# A minibinder against a PepSY-like domain

The target was a beta-lactamase-inhibitor-like PepSY-like domain-containing protein from Gammaproteobacteria.

Target sequence: MHKLLLSLCLIFLSISANAEKIGKEGIPTTIMDQIYKKHPNALDFAAEKKSHFAQELLKIYYKEGEEKFVDYYRTDGHFFVSGLIIAADDMMFTDSKEKLKADFKDYHVKQAVLVVNPNGAGEEFDVVLETGGKSWNVLIDKKGNLEKTEVE

Starting binder sequence: MSLREKIEFYLEKSHNYESFVENVEKVLPLFIENVDGDDSIIQKKILKLMKKFFKFVRKGPNSKNLEEKMAEIKQTILDIADAFEEKQQ

This is the structural model for those sequences.
Amino acid sequence: MHKLLLSLCLIFLSISANAEKIGKEGIPTTIMDQIYKKHPNALDFAAEKKSHFAQELLKIYYKEGEEKFVDYYRTDGHFFVSGLIIAADDMMFTDSKEKLKADFKDYHVKQAVLVVNPNGAGEEFDVVLETGGKSWNVLIDKKGNLEKTEVE
Amino acid sequence: MSLREKIEFYLEKSHNYESFVENVEKVLPLFIENVDGDDSIIQKKILKLMKKFFKFVRKGPNSKNLEEKMAEIKQTILDIADAFEEKQQ
């Protein structure tokens, strides 16, 4: 009875950790056409809805060559900005790691996206991190200033 | 002075690790402020440059193949400058 209960808990944890991704077939064809027109060798599409940059966006993940990109589209299908997945250790442009440690203490970076935002701070990091069983979206600008929102 | 000329000015002043890092940090805003908001092709070139540069900074001034990596980043910068010029023609 205890082993069966533990197995059920592990299953639920796995399901929760993998929720929210949209497969390629759920991406609007107008967005797919725009990406394929400019990036005909793009592969491994997935998507995710997110409130970010003060608006509702669709984050489009895809691979091109060795690079993993994240394009941000508005819900009306217009392109907003481009991002590139980077290693957390490569966030060297600012003292952002020390500021993350001060705010979150023992955290784990799930994803770091380098963003070119011509309409904002220019160079930004869009970060997903976990601490204390909770997930956070953190936007970090070039100066290391943080804007954070708890996901759950 | 043209975007290309400003970039060449900074690259010619980049003789060691410290001057290289300083001058590339001045080049990046020039690219970002001049790229069109809907130009995902040039934006992705800038993103790849920034990824290379951040890794170079993380590895520091005593890393193996320092001069080769500086030359690779300089060439990537020049390729992006070429992309801007091709769009203007």
């Amino acid at each position: 009875m205890h082993k069966l209960l533990l197995s059920l808990c592990l299953i639920f944890l796995s399901i929760s950790a993998n929720a929210e991704k949209i497969g390629k077939e759920g991406i609007p064809t107008t967005i797919m056409d725009q990406i394929y027109k400019k990036h005909p060798n793009a592969l491994d599409f997935a998507a995710e809805k997110k409130s970010h940059f003060a608006q509702e966006l669709l984050k489009i993940y895809y691979k091109e060559g060795e690079e993993k990109f994240v394009d941000y589209y508005r819900t009306d299908g217009h392109f907003f900005v481009s991002g590139l997945i980077i290693a957390a250790d490569d966030m060297m442009f600012t003292d952002s790691k020390e500021k993350l440690k001060a705010d979150f203490k023992d955290y784990h970076v799930k994803q770091a996206v380098l963003v070119v935002n011509p309409n904002g701070a220019g160079e930004e990091f869009d970060v997903v991190l976990e601490t204390g069983g909770k997930s956070w979206n953190v936007l970090i600008d070039k100066k290391g200033n943080l804007e954070k929102t708890e996901v759950e | 002075m043209s975007l290309r000329e400003k970039i060449e000015f900074y690259l010619e002043k980049s003789h060691n690790y410290e001057s290289f890092v300083e001058n590339v940090e001045k080049v990046l805003p020039l690219f970002i402020e001049n790229v069109d908001g809907d130009d995902s092709i040039i934006q992705k070139k800038i993103l790849k440059l920034m990824k290379k540069f951040f890794k170079f900074v993380r590895k520091g001034p005593n890393s193996k193949n320092l001069e080769e990596k500086m030359a690779e980043i300089k060439q990537t910068i020049l390729d992006i400058a070429d992309a801007f010029e091709e769009k203007q023609q």

All structures and binding outcomes described here were predicted by computation, and none was measured in an assay.

## Helix 3 and the target's carboxylates

The first mutant changed the binder's K to Y at position 44 and R to H at position 58, both in helix 3. It was predicted to bind far less strongly than the starting design, which remained the incumbent. K44 had formed a salt bridge with target D71 and hydrogen bonds with target Y62 and S82. Tyrosine hydrogen-bonded to Y62 and D71 but not S82, while H58 replaced a salt bridge to target D90 with a hydrogen bond. Tyrosine's bulk may have suited its polar site poorly, although the changes were not separated.

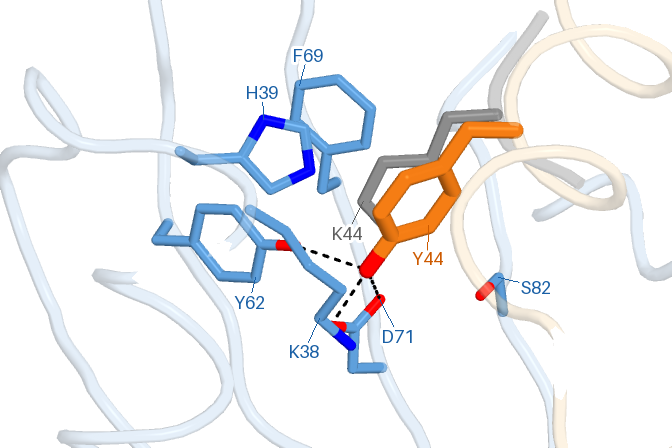
K to Y at position 44, with the old side chain gray, the new one orange, and target residues including Y62, D71 and S82 blue. Throughout, dashed lines are the polar contacts of just the one model drawn; the text goes by what most predictions agree on, which may be fewer bonds.

With K to Q at position 55 and R to K at position 58, the modelled complex was tighter, and this mutant became the incumbent. K55 had only grazed target D90, whereas Q55 hydrogen-bonded to it. K58 kept the salt bridge to D90 and the contact with target D89. An amide and an amine sharing a carboxylate plausibly made a better arrangement, but neither change could be credited alone.

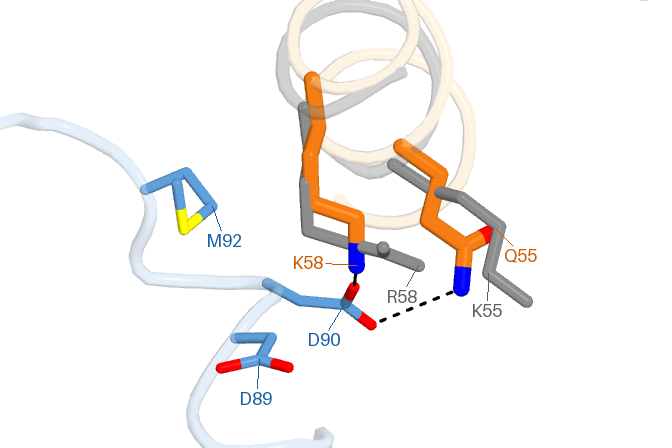
R to K at position 58 and K to Q at position 55, beside target D89, D90 and M92.

## Helix 2, the loop and the start of helix 3

Introducing E to Q at position 25, S to T at position 40 and M to I at position 50 left predicted binding about the same, and the incumbent stayed. In helix 3, T40 preserved serine's hydroxyl and its hydrogen bond to target H39, while I50 touched target L114 but no longer E123. Q25, in helix 2, reached target F93. Binder Q43 lost its hydrogen bond to the backbone of target S82, with no evident net cost.

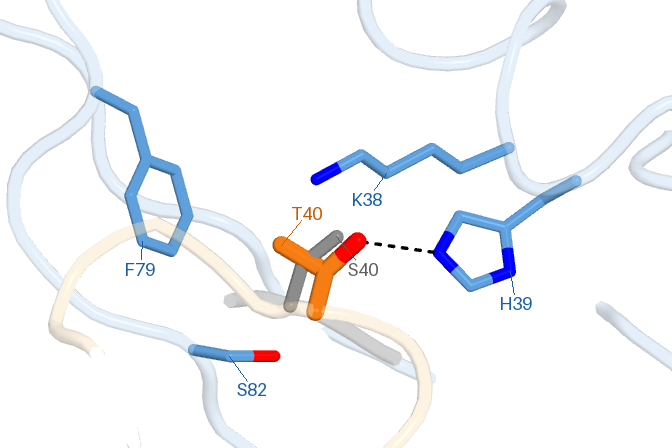
S to T at position 40, near target H39 and F79.

A mutant combining I to A at position 32, Q to H at position 43 and K to E at position 48 appeared in the predictions to bind far more weakly than the incumbent. Alanine largely vacated the patch around target V116 and G122 that I32 had covered from helix 2. H43 stayed against target F79 without glutamine's hydrogen bond. K48 had lain along target E67 and F69, and glutamate withdrew, perhaps repelled by E67.

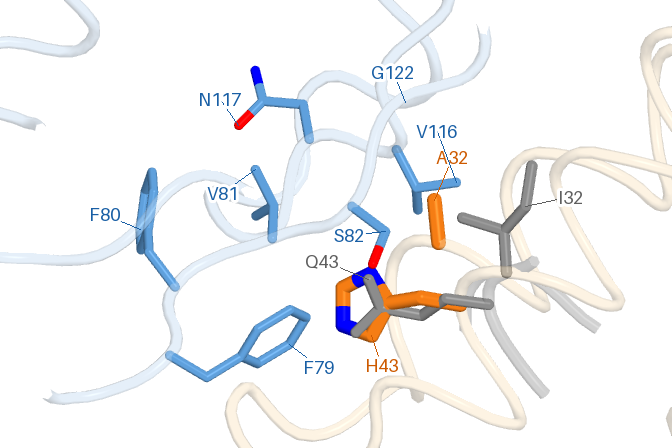
Q to H at position 43 and I to A at position 32, with target F79, S82, V116 and G122.

The computed complex bearing I to F at position 32, G to S at position 37 and I to M at position 41 was about as tight as the incumbent's, and the changes were dropped. F32 still covered target V116 and G122, S37 in the loop met target P118, and M41 touched target H39 as well as K38. Hydrogen bonds from binder D38 and S40 disappeared, so gains and losses may have cancelled.

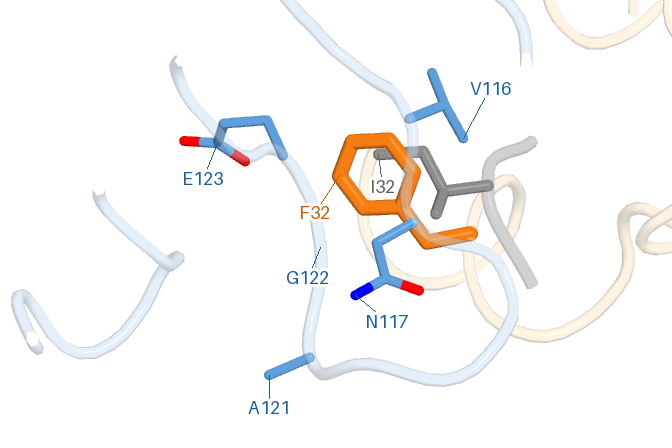
I to F at position 32, near target V116, G122 and E123.

When I to F at position 32 came with G to M at position 37 and S to Y at position 40, predicted binding weakened greatly. M37 reached target F80, P118 and N119, but Y40 gave up the hydrogen bond to target H39, and binder D38 lost its backbone hydrogen bond to target K38. Because F32 had been tolerated before, the bulk added at position 37 or 40 was the likelier cause.

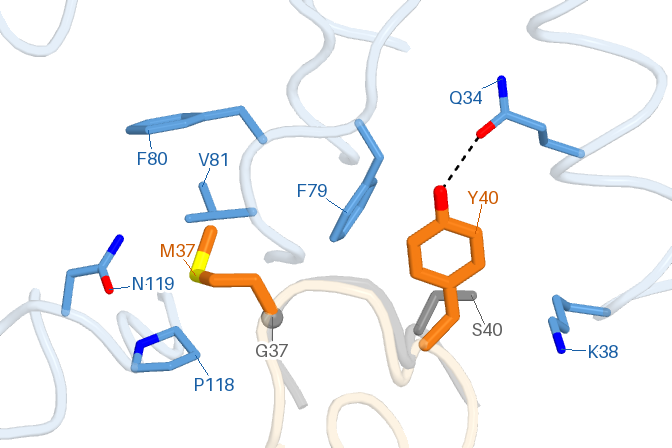
S to Y at position 40 and G to M at position 37, with target K38, F79, F80 and P118.

The mutant with L to I at position 28 and T to D at position 76 was expected to bind about as strongly as the incumbent, which was retained. Neither original residue had a lasting contact with the target. I28, in helix 2, merely brushed target E123, and D76, in helix 4, stayed out of the interface.

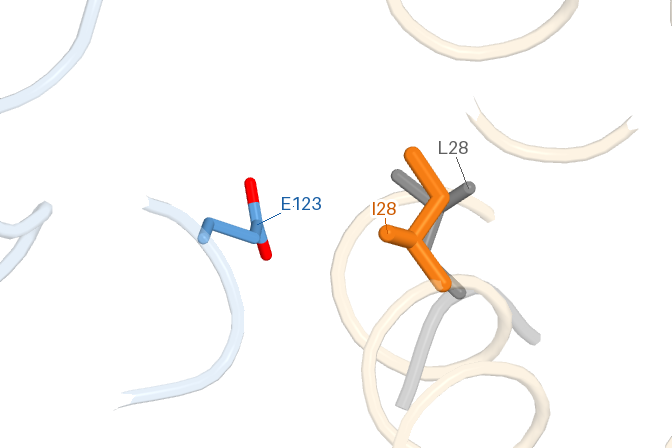
L to I at position 28, near target E123.

With G to E at position 37, K to G at position 48 and Q to L at position 55, the modelled complex was far looser. E37 gained a hydrogen bond to target N119, but G48 abandoned target E67 and F69, and leucine's side chain could not hydrogen-bond to target D90. Binder K51 and K58 also lost contacts. Glycine tends to destabilize helices, which may have compounded these losses along helix 3.

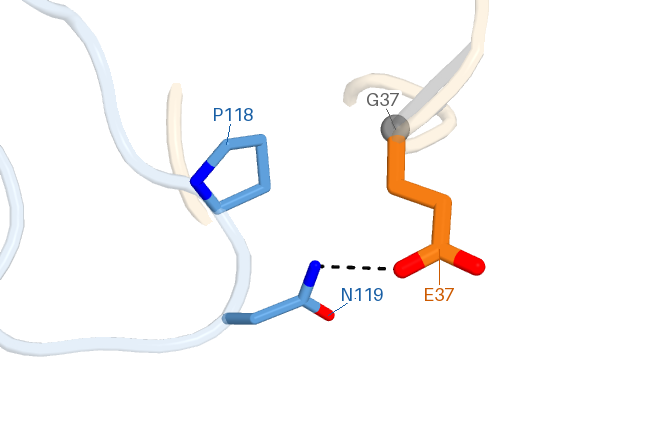
G to E at position 37, beside target P118 and N119.

## The middle of helix 3 and its flanks

Introducing Q to N at position 43 and K to Q at position 58 weakened predicted binding. The shorter N43 lost glutamine's contact with target F79 and its hydrogen bond to target S82. Q58 remained against target D89 but, being neutral, formed no salt bridge with D90. Poorer filling of the space at position 43 was one possible cause, though this pair could not distinguish it from the lost charge.

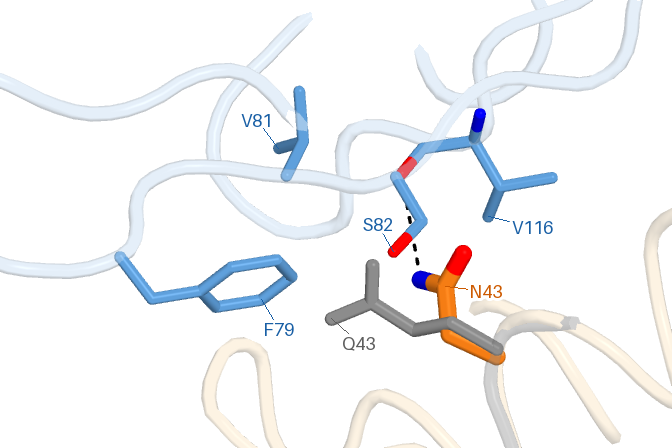
Q to N at position 43, with target F79, S82 and V116.

The mutant carrying D to R at position 38 and L to F at position 47 was predicted to bind far less strongly than the incumbent. It could not be placed reliably on the target, so no new contacts explained the result. L47 had nestled against target S82 to L84 and L114 to V116, where a ring might fit badly. Arginine would also have put a positive charge near target K38.

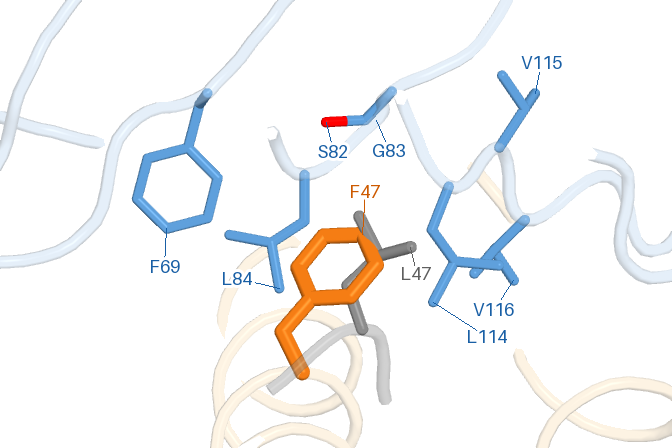
L to F at position 47, with target G83, L84, L114 and V116.

The complex bearing S to T at position 40, K to H at position 44 and M to I at position 50 was computed to be tighter, making this mutant the incumbent. H44 kept lysine's contacts with target H39, Y62 and F69. It gave up the salt bridge but hydrogen-bonded to target Y62, E64, D71 and S82. T40 and I50 largely preserved their predecessors' contacts and had earlier made no difference alongside Q25. That pointed, without proof, to histidine, whose compact ring can both donate and accept hydrogen bonds. Elsewhere, binder E25 gained a salt bridge to target K142.

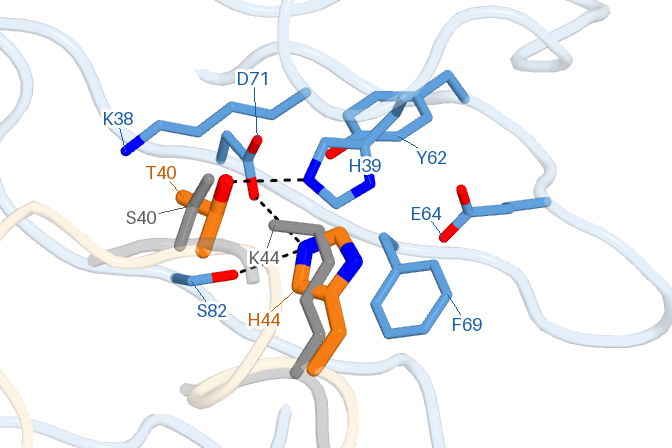
K to H at position 44 and S to T at position 40, among target H39, Y62, E64, D71 and S82.

When D to V at position 38 and L to F at position 47 were introduced, predicted binding fell sharply. V38 kept the backbone hydrogen bond to target K38 and touched target F79. F47 retained leucine's neighbours except target V115, while binder H44 lost its bond to target D71 and binder Q43 left target S82. The larger ring may have nudged helix 3 out of place.

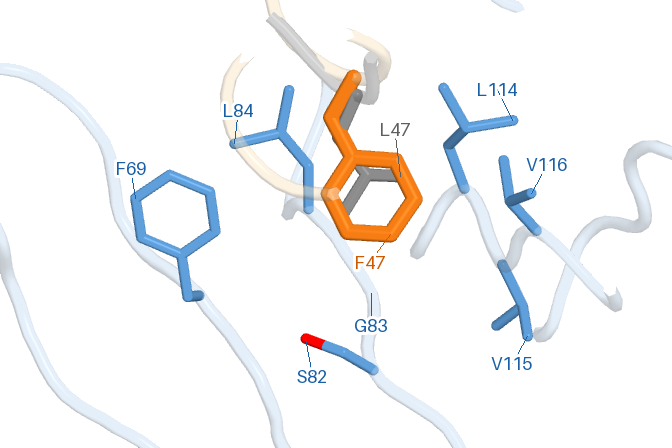
L to F at position 47, among target F69, S82, L84 and V115.

The mutant with E to Q at position 25 and T to L at position 40 seemed, by prediction, to bind less strongly than the incumbent. Q25 traded the salt bridge with target K142 for contact with target F93. L40 rested on target K38 and F79 but had no hydroxyl to offer H39, and binder H44 lost its bond to target E64. Like tyrosine earlier, leucine may have been too large for position 40.

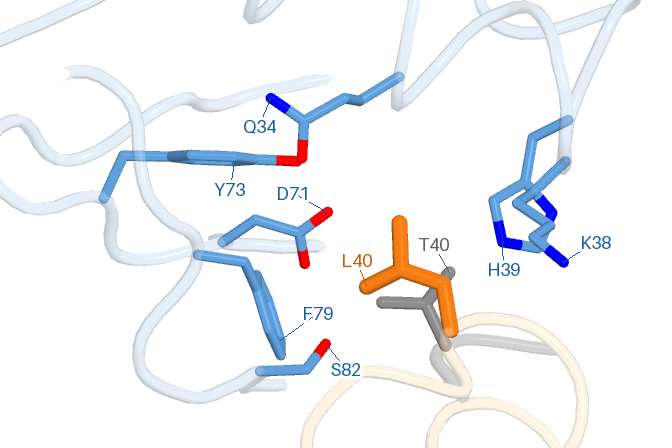
T to L at position 40, near target K38, H39 and F79.

With E to V at position 25 and L to F at position 47, the modelled complex was much looser. V25 exchanged target K142 for F93. F47 again missed target V115, and binder H44 again lost its bond to target D71. Phenylalanine had now accompanied a large loss with three different partner changes, strongly suggesting that the site preferred leucine's shape.

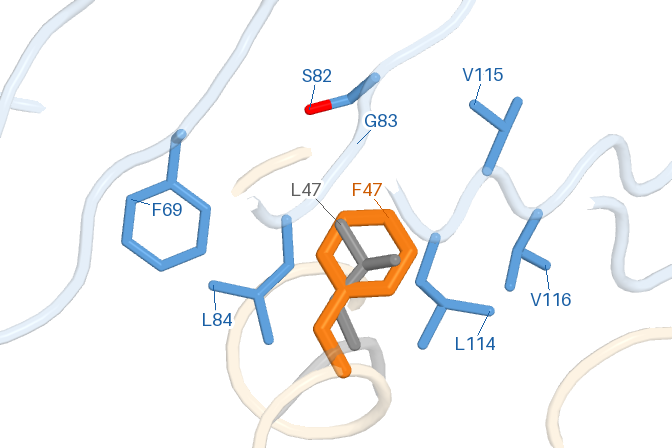
L to F at position 47, facing target L114, V115 and V116.

Introducing E to Q at position 25 and G to S at position 37 left expected binding about level, and the incumbent stood. S37, like glycine, only skimmed the target. Q25 again lost the salt bridge to target K142, while it and binder V21 and F53 met target F93. That bridge therefore appeared replaceable, which implicated L40 in the earlier decline.

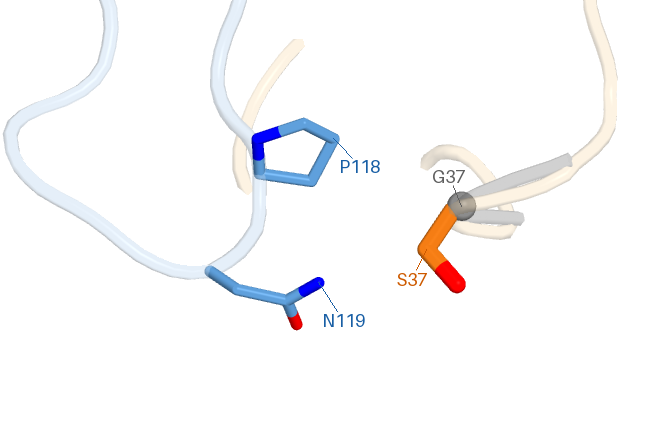
G to S at position 37, beside target P118 and N119.

## Helix 3 along the target's strands and D90

The mutant with E to D at position 25 and K to S at position 58 was predicted to bind about as strongly as the incumbent and was not adopted. D25 maintained the salt bridge to target K142. Serine lost lysine's contacts with target D89, D90 and M92, so the salt bridge at this end probably contributed little, as is common for exposed ion pairs. By inference, Y44 and N43 mattered more than the changes at position 58 that had accompanied them.

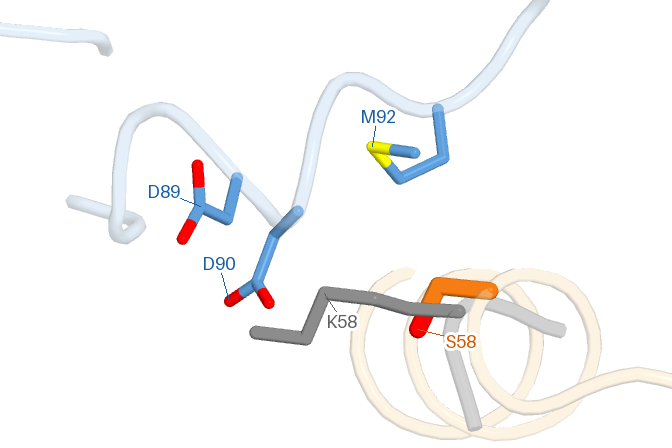
K to S at position 58, near target D89, D90 and M92.

The complex bearing G to N at position 37 and L to V at position 47 was computed to be looser than the incumbent's. N37 added a hydrogen bond to target N119. Valine, however, reached only target L84 and V116, leaving F69, S82, G83, L114 and V115. It was probably too short for the space that leucine filled.

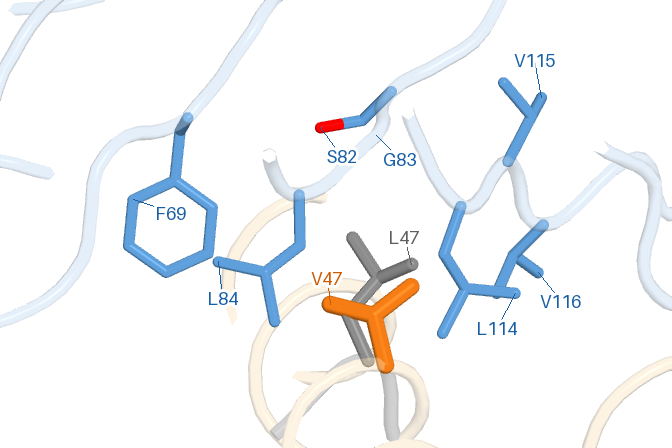
L to V at position 47, with target F69, L84, L114 and V116.

When Q to I at position 43 and F to Y at position 54 were introduced, predicted binding improved, and both changes were kept. Q43 had lain against target F79 and S82, whereas I43 made a hydrophobic contact with target V116. Y54 stayed against target D90, L114 and F125, exchanged F93 for M92, and gained a hydrogen bond to target E123. Either the nonpolar contact or the added hydroxyl could have helped, and no mutant separated them.

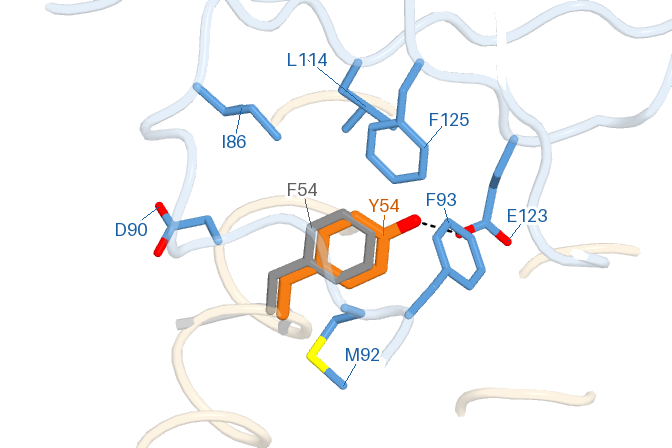
F to Y at position 54, among target M92, L114, E123 and F125.

## The whole interface

That mutant was the best design overall and was predicted to bind far more strongly than the starting binder, with a confidently modelled interface. It differed from the start in carrying T40, I43, H44, I50, Y54, Q55 and K58.

Final binder sequence: MSLREKIEFYLEKSHNYESFVENVEKVLPLFIENVDGDDTIIIHKILKLIKKFYQFVKKGPNSKNLEEKMAEIKQTILDIADAFEEKQQ

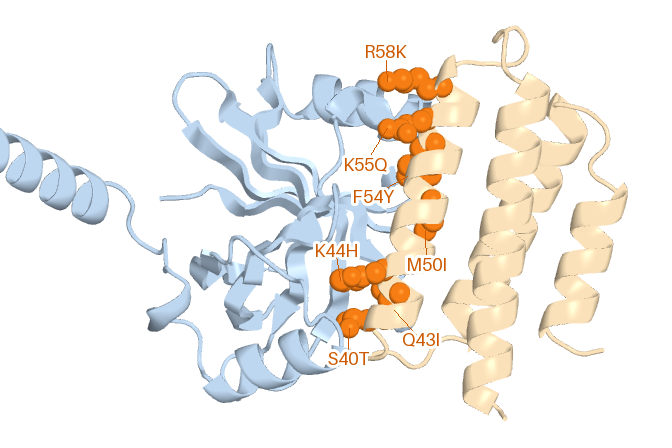
The final complex, with the target pale blue, the binder pale orange and the side chains that differ from the start as orange spheres.

The predictions favored a binder that laid helix 3 across the target's strands, with a hydrophobic centre of closely matched size. Leucine at binder position 47 was the clearest preference. Around it, I32 and I43 covered target V116, I50 met target L114, and Y54 combined aromatic contact with a hydrogen bond to target E123.

On either side, the predictions favored polar partners. At one end these were a small hydroxyl-bearing residue at position 40 for target H39, and histidine at position 44 for target Y62, E64 and S82. Further along, binder K48 and K51 lay beside target E67, and Q55 hydrogen-bonded to target D90. Binder positions 25, 28, 58 and 76 tolerated some substitution.

The predictions argued against phenylalanine or valine at position 47, bulky residues at 40, tyrosine at 44, shortened side chains at 32 and 43, and glutamate or glycine at 48. New loop contacts from position 37 did not rescue such mutants. Because every mutant combined changes, each of these preferences remained an inference.